Substitutions in an antibody Fv modelled against the copper chaperone CopZ

The target was the copper chaperone CopZ from Desulfotruncus: MSEYNHMGVPVVKSVLFEVKGMNTPEDRINVMNAIHKYSGVLFIDVNMHEEKVKVDYDPNNITIGDMCRYIESENYIVDVLSDS

Starting Fv, numbered sequentially along each chain: VH: EVQLQQSGAELVRPGASVKLSCTASGFTITDGSMHWVKQRPEQGLEWIGRIVLKRNYTEYDPSFQGKATITADTSSNTAYLELSSLTSEDTAVYYCTRIEFPGEAKFDYWGQGTSVTVSS VL: DIQMTQSPASLSASVGETVTITCRASGNVYDLLAWYQQKQGKSPQLLVYNADDLADGVPSRFSGSGSGTQYSLKINSLQPEDFGSYYCQHYVGYRSWTFGGGTKLEVK

Here is the predicted structure of the unmutated complex.
Amino acid sequence: MSEYNHMGVPVVKSVLFEVKGMNTPEDRINVMNAIHKYSGVLFIDVNMHEEKVKVDYDPNNITIGDMCRYIESENYIVDVLSDS
Amino acid sequence: EVQLQQSGAELVRPGASVKLSCTASGFTITDGSMHWVKQRPEQGLEWIGRIVLKRNYTEYDPSFQGKATITADTSSNTAYLELSSLTSEDTAVYYCTRIEFPGEAKFDYWGQGTSVTVSS
Amino acid sequence: DIQMTQSPASLSASVGETVTITCRASGNVYDLLAWYQQKQGKSPQLLVYNADDLADGVPSRFSGSGSGTQYSLKINSLQPEDFGSYYCQHYVGYRSWTFGGGTKLEVK
């Protein structure tokens, strides 16, 4: 049985970003909105204090490169710390 | 239309410092980032660093730490590159380029380059 | 830091030929990769960004491809104005945005 059954278990991968420039609560919202602009993002955890953003995503719909571009397009500085 | 106008050629002595300028028109430097690139004679391109004014962030390639200082003046819409303790290895053409945000991270406009010659 | 290894360092070709220049990254650059053309004495000009997006005004005979750590620039049916130097560059992360060492494309 594939782990991608239709009962709500989609394909899931994780990425951890370092995102600099998040200084205010509005920045958290801006980063979340930039990543959610397109489909394929399943969950986002923003840690402002550590400057880290964890994203669970469907690799068939969005790539790590897409997320980097979307975050940087809002004038934040992003790097990929790890991917699964 | 976006234009990046760089300061004129420099002939300097070893051990001195030089400060190069890059003035933008058609683009406000706080709406993106300003980058500097070095090219030694008959050599490739070397990224020096960037300044992101909206984020109060400056970043350098490790090989330019302590050599290069990037600053900017928003009132004149100008970015600067200062090079210290000059040696013959600093003889090069220095380009400025920019990225506009929101948008894609691409160097679509370049200054004309500033030639720096360090003569002993 | 991610290092870019560009090959070949030089290439001789005739007008009308098709050439491919490659760039290998020491780590994944996630398609955040650009190609530039530089003619002697001139500033670099953007050809391709995000691995395969053609910049405005660039002829369709140029194309980028690749993923992960391996990327290529292809020039179909070389024209006289295509001779010059070519550089790849990644823009992943907040650290150095490293260029490849360059490829000098010369007329045979």

All structures and effects described here came from computational prediction and may not reflect real binding.

1. With VH K54I/F101Y and VL Y30P, predicted binding fell sharply relative to the starting Fv, which remained the template (the best design so far). VH F101 in CDR-H3 had packed on target E72, S73 and N75, while VH K54 only grazed N75. VL Y30 in CDR-L1 had packed on target I64 and V80 and hydrogen-bonded to D83, a bond proline cannot make. The variant could not be placed reliably, leaving the cause unresolved.

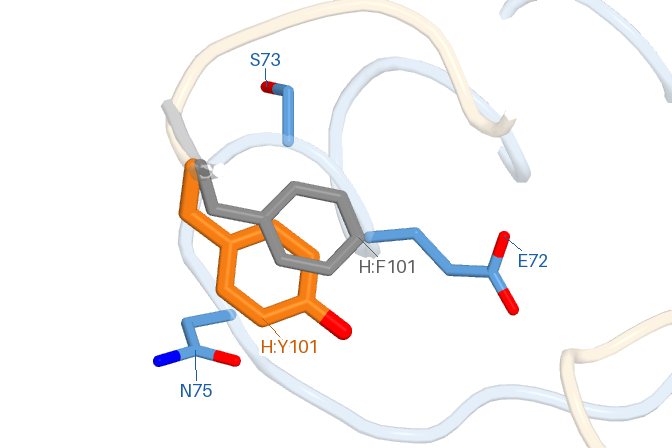
VH F101Y overlaid on the earlier pose near target E72, S73 and N75, with the old side chain gray, the new one orange and target residues blue. These views use one predicted model apiece and draw its polar contacts as dashes; a bond that most other predictions lack is treated as absent in the text.

2. Judged against the template, the VH R50F/Y57M and VL G93V variant had a looser predicted hold. In CDR-H2, VH F50 packed on target I77, which arginine had only brushed, and VH M57 kept the tyrosine's contacts with K20 and I77 while adding G21. However, VL V93 in CDR-L3 lost the glycine's backbone hydrogen bond to target V78. Losing this link to a target strand may have outweighed the added packing.

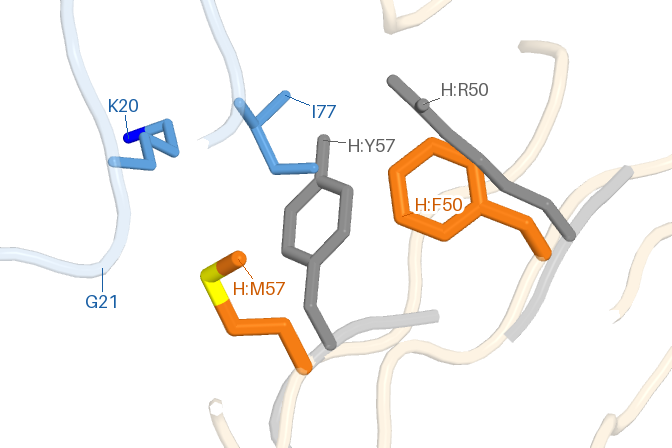
VH Y57M and R50F beside target K20, G21 and I77.

3. The predicted interface with VH F101S was better than the template's, and this design replaced it. Where phenylalanine had packed against the end of a target helix, serine hydrogen-bonded to the backbone of S73 and N75. VH R50 also gained a salt bridge to target E72, and VH R55 a hydrogen bond to Y76. A small hydroxyl side chain appeared to suit these exposed backbone groups better than an aromatic ring.

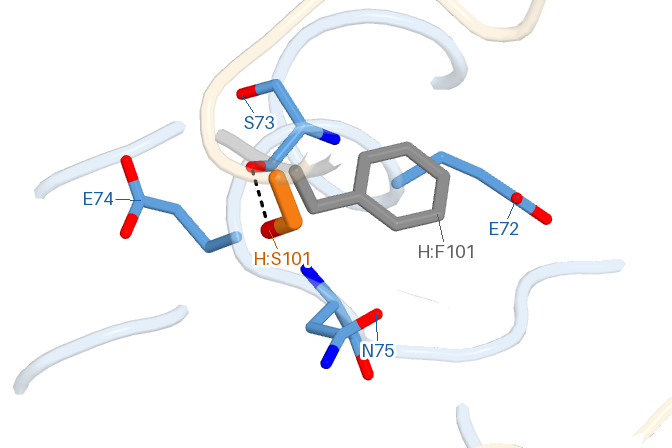
VH F101S beside target E72, S73, E74 and N75.

4. The Fv with VH D31N and VL V92L/Y94S was predicted to outbind the template and was carried forward. VL S94 gave up the tyrosine's packing on target E18, K20, I77 and D79, but kept a hydrogen bond to E18 and added a backbone bond to V78. Closer pairing of CDR-L3 with the strand may have helped, although no substitution was isolated. VL L92 made only light contacts, VH 31 had no steady contact before or after, and the VH R50 salt bridge was lost.

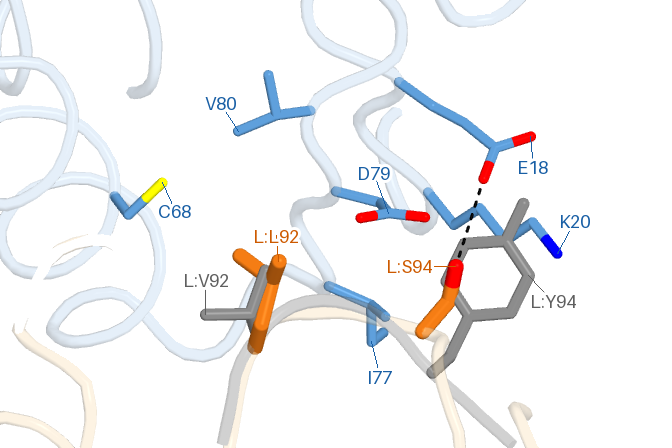
VL Y94S and V92L near target E18, K20, C68, I77, D79 and V80.

5. With VH G32R and VL Y30I/L32R, predicted binding dropped steeply. VL I30 lost the tyrosine's hydrogen bond to target D83 and most of its packing. VL L32 had lain against C68 and R69 on the target helix; arginine there bridged to E72 but sat near the like charge of R69. VH R32 found no steady partner, and VH R55 and S101 each lost a hydrogen bond to the target backbone. The template was kept.

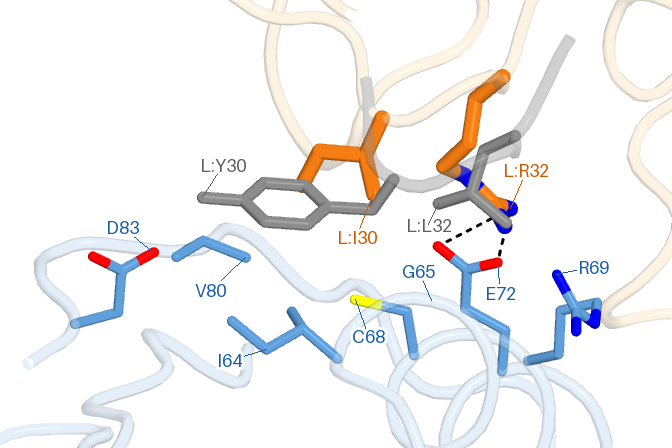
VL L32R and Y30I near target I64, C68, R69, E72, V80 and D83.

6. The modelled hold of the VH R50L and VL N50E/G93N variant was far looser than the template's. VL E50 in CDR-L2 formed a salt bridge with target R69, but VH E104 lost its own, suggesting an exchange of partners with no net gain. VL N93 kept the backbone bond to target V78, and VH L50, like arginine, only skimmed I77. These contacts did not explain so large a decline.

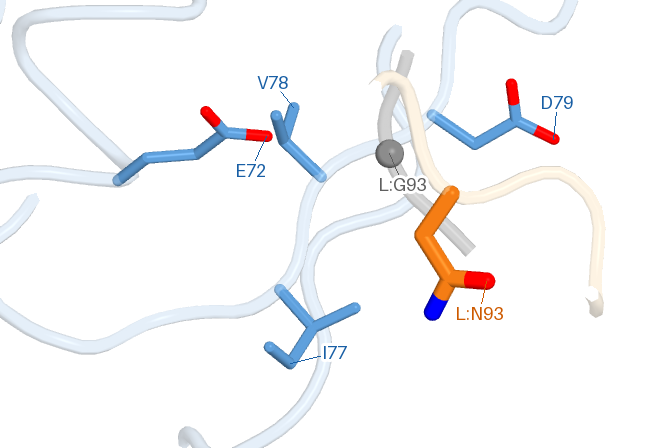
VL G93N beside target E72, I77, V78 and D79.

7. The interface with VH V52A/S101G and VL L92G was computed to be worse than the template's. All three substitutions removed side-chain atoms. VH A52 lost the valine's packing on target I77, VH G101 lost the serine's hydrogen bonds to S73 and N75, and VL G92 remained marginal. The VH E104 salt bridge also disappeared. At VH 101, small size without a hydroxyl was probably insufficient.

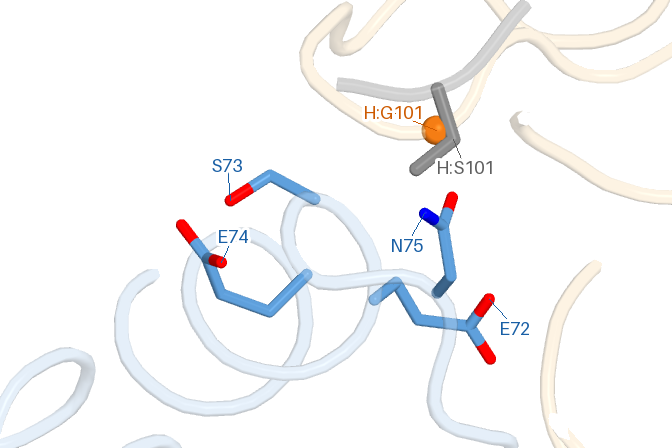
VH S101G beside target E72, S73, E74 and N75.

8. The Fv with VH G32A was predicted to underperform the template. This CDR-H1 position just reached target N75 with either residue, so the contacts offered no explanation. Glycine may have permitted a loop conformation that side chains disfavor, consistent with design 5.

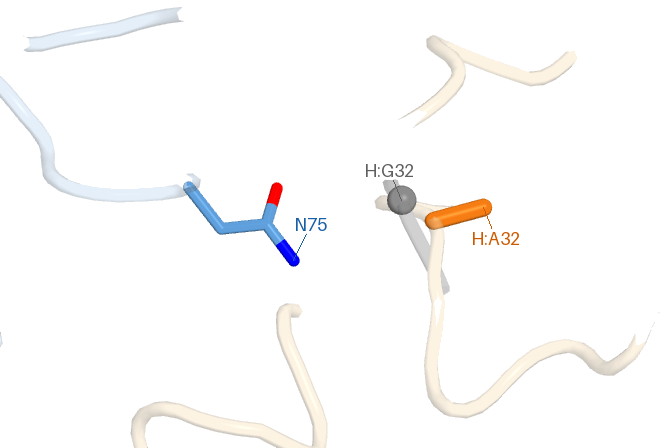
VH G32A near target N75.

9. With VL A55E, predicted binding stayed about the same, and the template was retained. Neither alanine nor glutamate at this CDR-L2 position made steady contact with the target, leaving the added charge without a partner there.

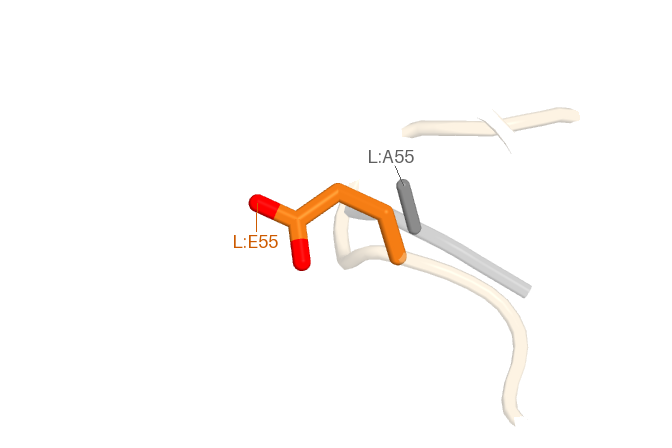
VL A55E, with no target residue close enough to be drawn.

10. Against the template, the VH R55S variant had a looser predicted grip. This CDR-H2 arginine had formed a salt bridge with target D27, hydrogen-bonded to the backbone of E74 and N75, and packed on G21, N75, Y76 and I77. Serine kept only glancing contacts, and VH S101 lost its bond to target S73. The site apparently rewarded both the reach and the charge of arginine.

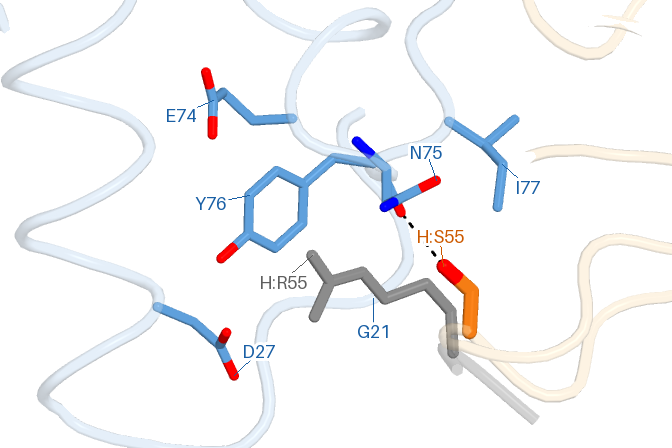
VH R55S near target G21, D27, E74, N75, Y76 and I77.

11. The modelled interface with VH I99T/P102K and VL A55E was better than the template's, and all three substitutions were carried forward. In CDR-H3, proline had scarcely reached target S73. VH K102 made a backbone hydrogen bond to S73, packed on E74 and formed a salt bridge with it. VH R50 regained its bridge to target E72, and VH K54 packed on N75. VH 99 and VL 55 had no steady target contact before or after, making lysine the likeliest contributor, though it was not introduced alone.

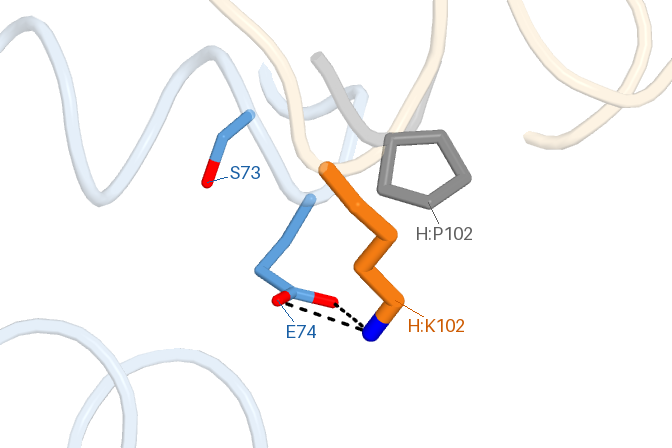
VH P102K beside target S73 and E74.

12. The Fv with VH Y57S/S101T and VL G93T was predicted to underperform the template by a wide margin. VH S57 lost the tyrosine's packing on target K20 and I77, whereas VH T101 preserved the hydrogen bond to N75. VL T93 pressed on target E72 and bonded to the V78 backbone, but the glycine's backbone-to-backbone link was gone. VH K102 also stopped packing on target E74. Several losses plausibly combined.

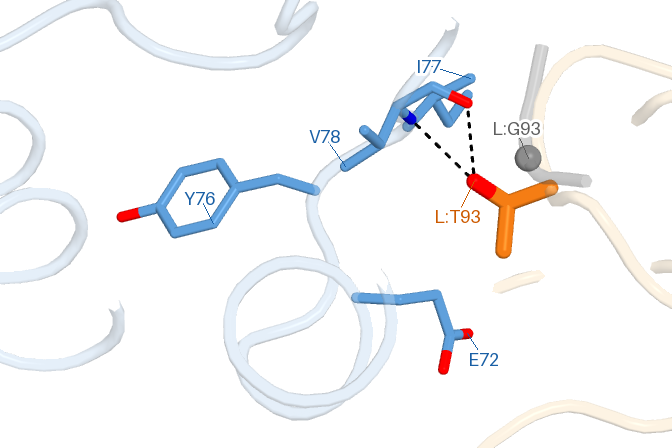
VL G93T beside target E72, Y76, I77 and V78.

13. With VH K102L, predicted binding went down. Leucine kept the backbone bond to target S73 but lost both the packing and the salt bridge with E74. This single substitution indicated that the lysine side chain contributed beyond the backbone bond, probably through its charge.

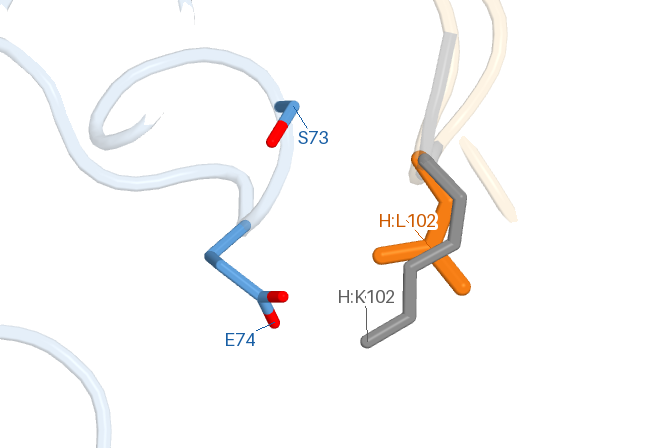
VH K102L beside target S73 and E74.

14. The predicted hold of the VL N50Y variant was neither firmer nor looser than that of the template, which was kept. Asparagine had been in faint contact with target R69; tyrosine packed on G65 and R69 and hydrogen-bonded to D66. VL L32, however, lost its packing on target R69, which may have offset the gains.

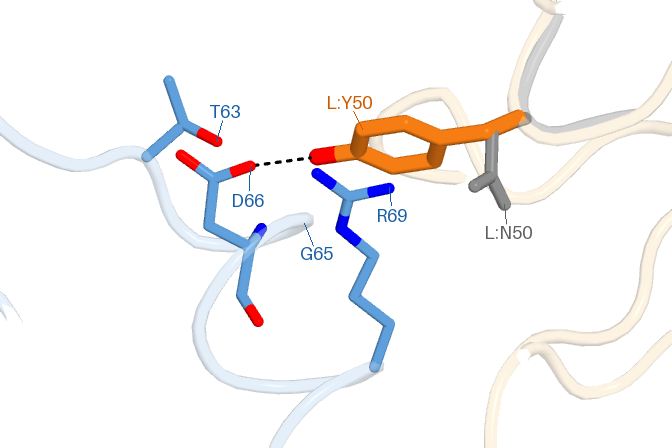
VL N50Y beside target T63, G65, D66 and R69.

15. The computed interface with VL L32R was worse than the template's. As in design 5, arginine bridged to target E72 but lay close to R69, and the leucine's packing on C68 was lost. VH R50 also lost its bridge to target E72. Charge repulsion and competition for E72 were plausible causes.

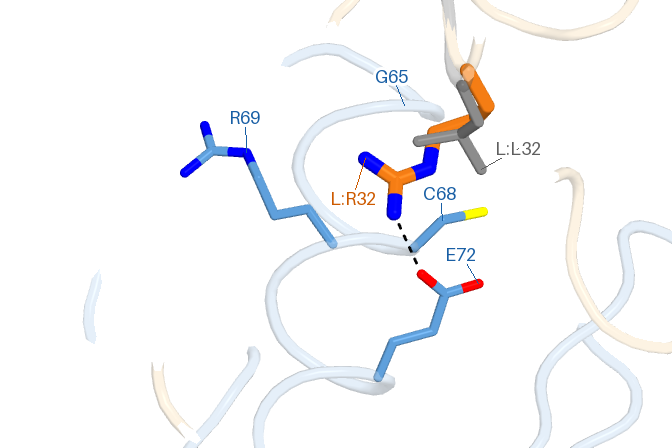
VL L32R beside target G65, C68, R69 and E72.

16. The Fv with VH K102G and VL L32N/S94R was expected to bind less well than the template. VH G102 kept the backbone bond to target S73 but lost the E74 salt bridge, as leucine had. VL N32 traded packing on target C68 and R69 for a hydrogen bond to R69. VL R94 retained the V78 backbone bond and bridged to target E18, but approached the positive K20 and lost the serine's bond to D79. The VH E104 salt bridge was also lost.

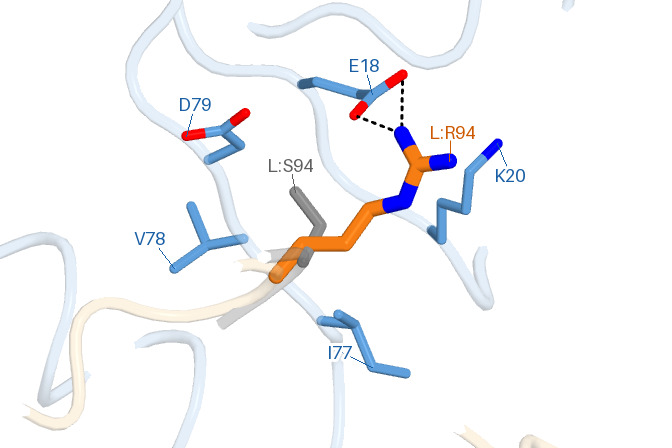
VL S94R beside target E18, K20, I77, V78 and D79.

17. With VL N50E/L92I/G93D, predicted binding fell sharply. VL E50 again bridged to target R69, and VL I92 only brushed D79. VL D93 lost the backbone-to-backbone link with target V78, though it still bonded to that backbone, and placed a negative charge near E72. VH R50 lost its bridge to target E72, so a disturbance of charge pairing there may have contributed.

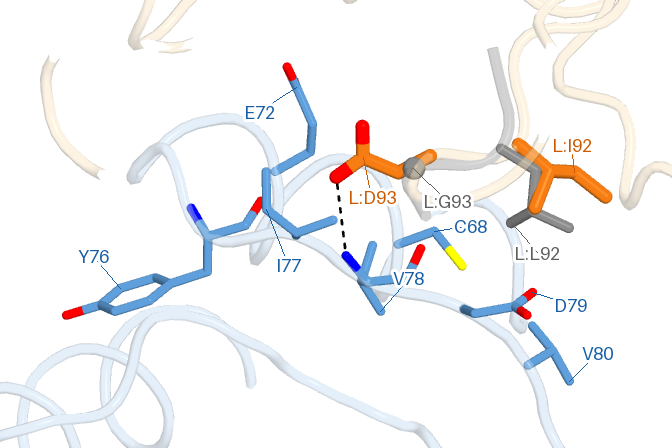
VL G93D and L92I near target C68, E72, I77, V78, D79 and V80.

Design 11 was the best overall, with a confidently modelled interface and far better predicted binding than the starting Fv. It carried VH D31N/I99T/F101S/P102K and VL A55E/V92L/Y94S: VH: EVQLQQSGAELVRPGASVKLSCTASGFTITNGSMHWVKQRPEQGLEWIGRIVLKRNYTEYDPSFQGKATITADTSSNTAYLELSSLTSEDTAVYYCTRTESKGEAKFDYWGQGTSVTVSS VL: DIQMTQSPASLSASVGETVTITCRASGNVYDLLAWYQQKQGKSPQLLVYNADDLEDGVPSRFSGSGSGTQYSLKINSLQPEDFGSYYCQHYLGSRSWTFGGGTKLEVK

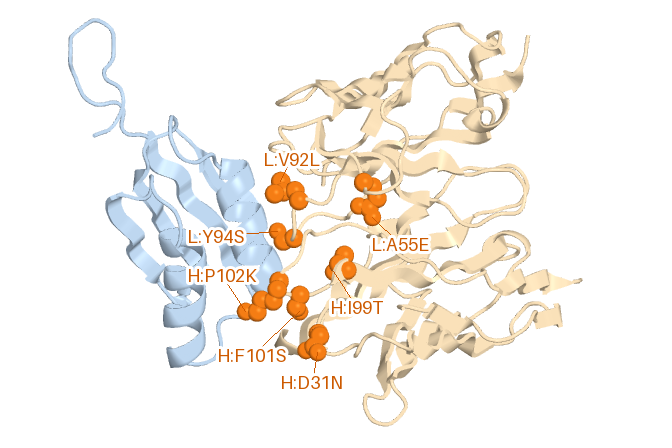
The final complex, with the target pale blue, the Fv pale orange and side chains that differ from the start as orange spheres.

The predictions favored positive side chains facing the target's acidic residues: VH R55 at D27 and VH K102 at E74, both supported by single substitutions, along with VH R50 at E72 and VL R95 at D79. VH E104 supplied the opposite charge for target R69. They also favored a small hydroxyl side chain at VH 101 for target N75, and VL G93 and S94 pairing with the strand backbone at V78. Packing came from VH Y57 on target K20 and I77, VL L32 on C68 and R69, and VL Y30 on I64 and V80, with a hydrogen bond to D83.

The predictions disfavored phenylalanine at VH 101, arginine at VL 32, serine at VH 55, loss of the charge at VH 102, and even alanine in place of VH G32. Designs that replaced VL G93, VL Y30 or VH Y57, or introduced VL E50, also fared worse, although these substitutions were only tried in combination. An added salt bridge tended not to help when it displaced an existing one or brought like charges together.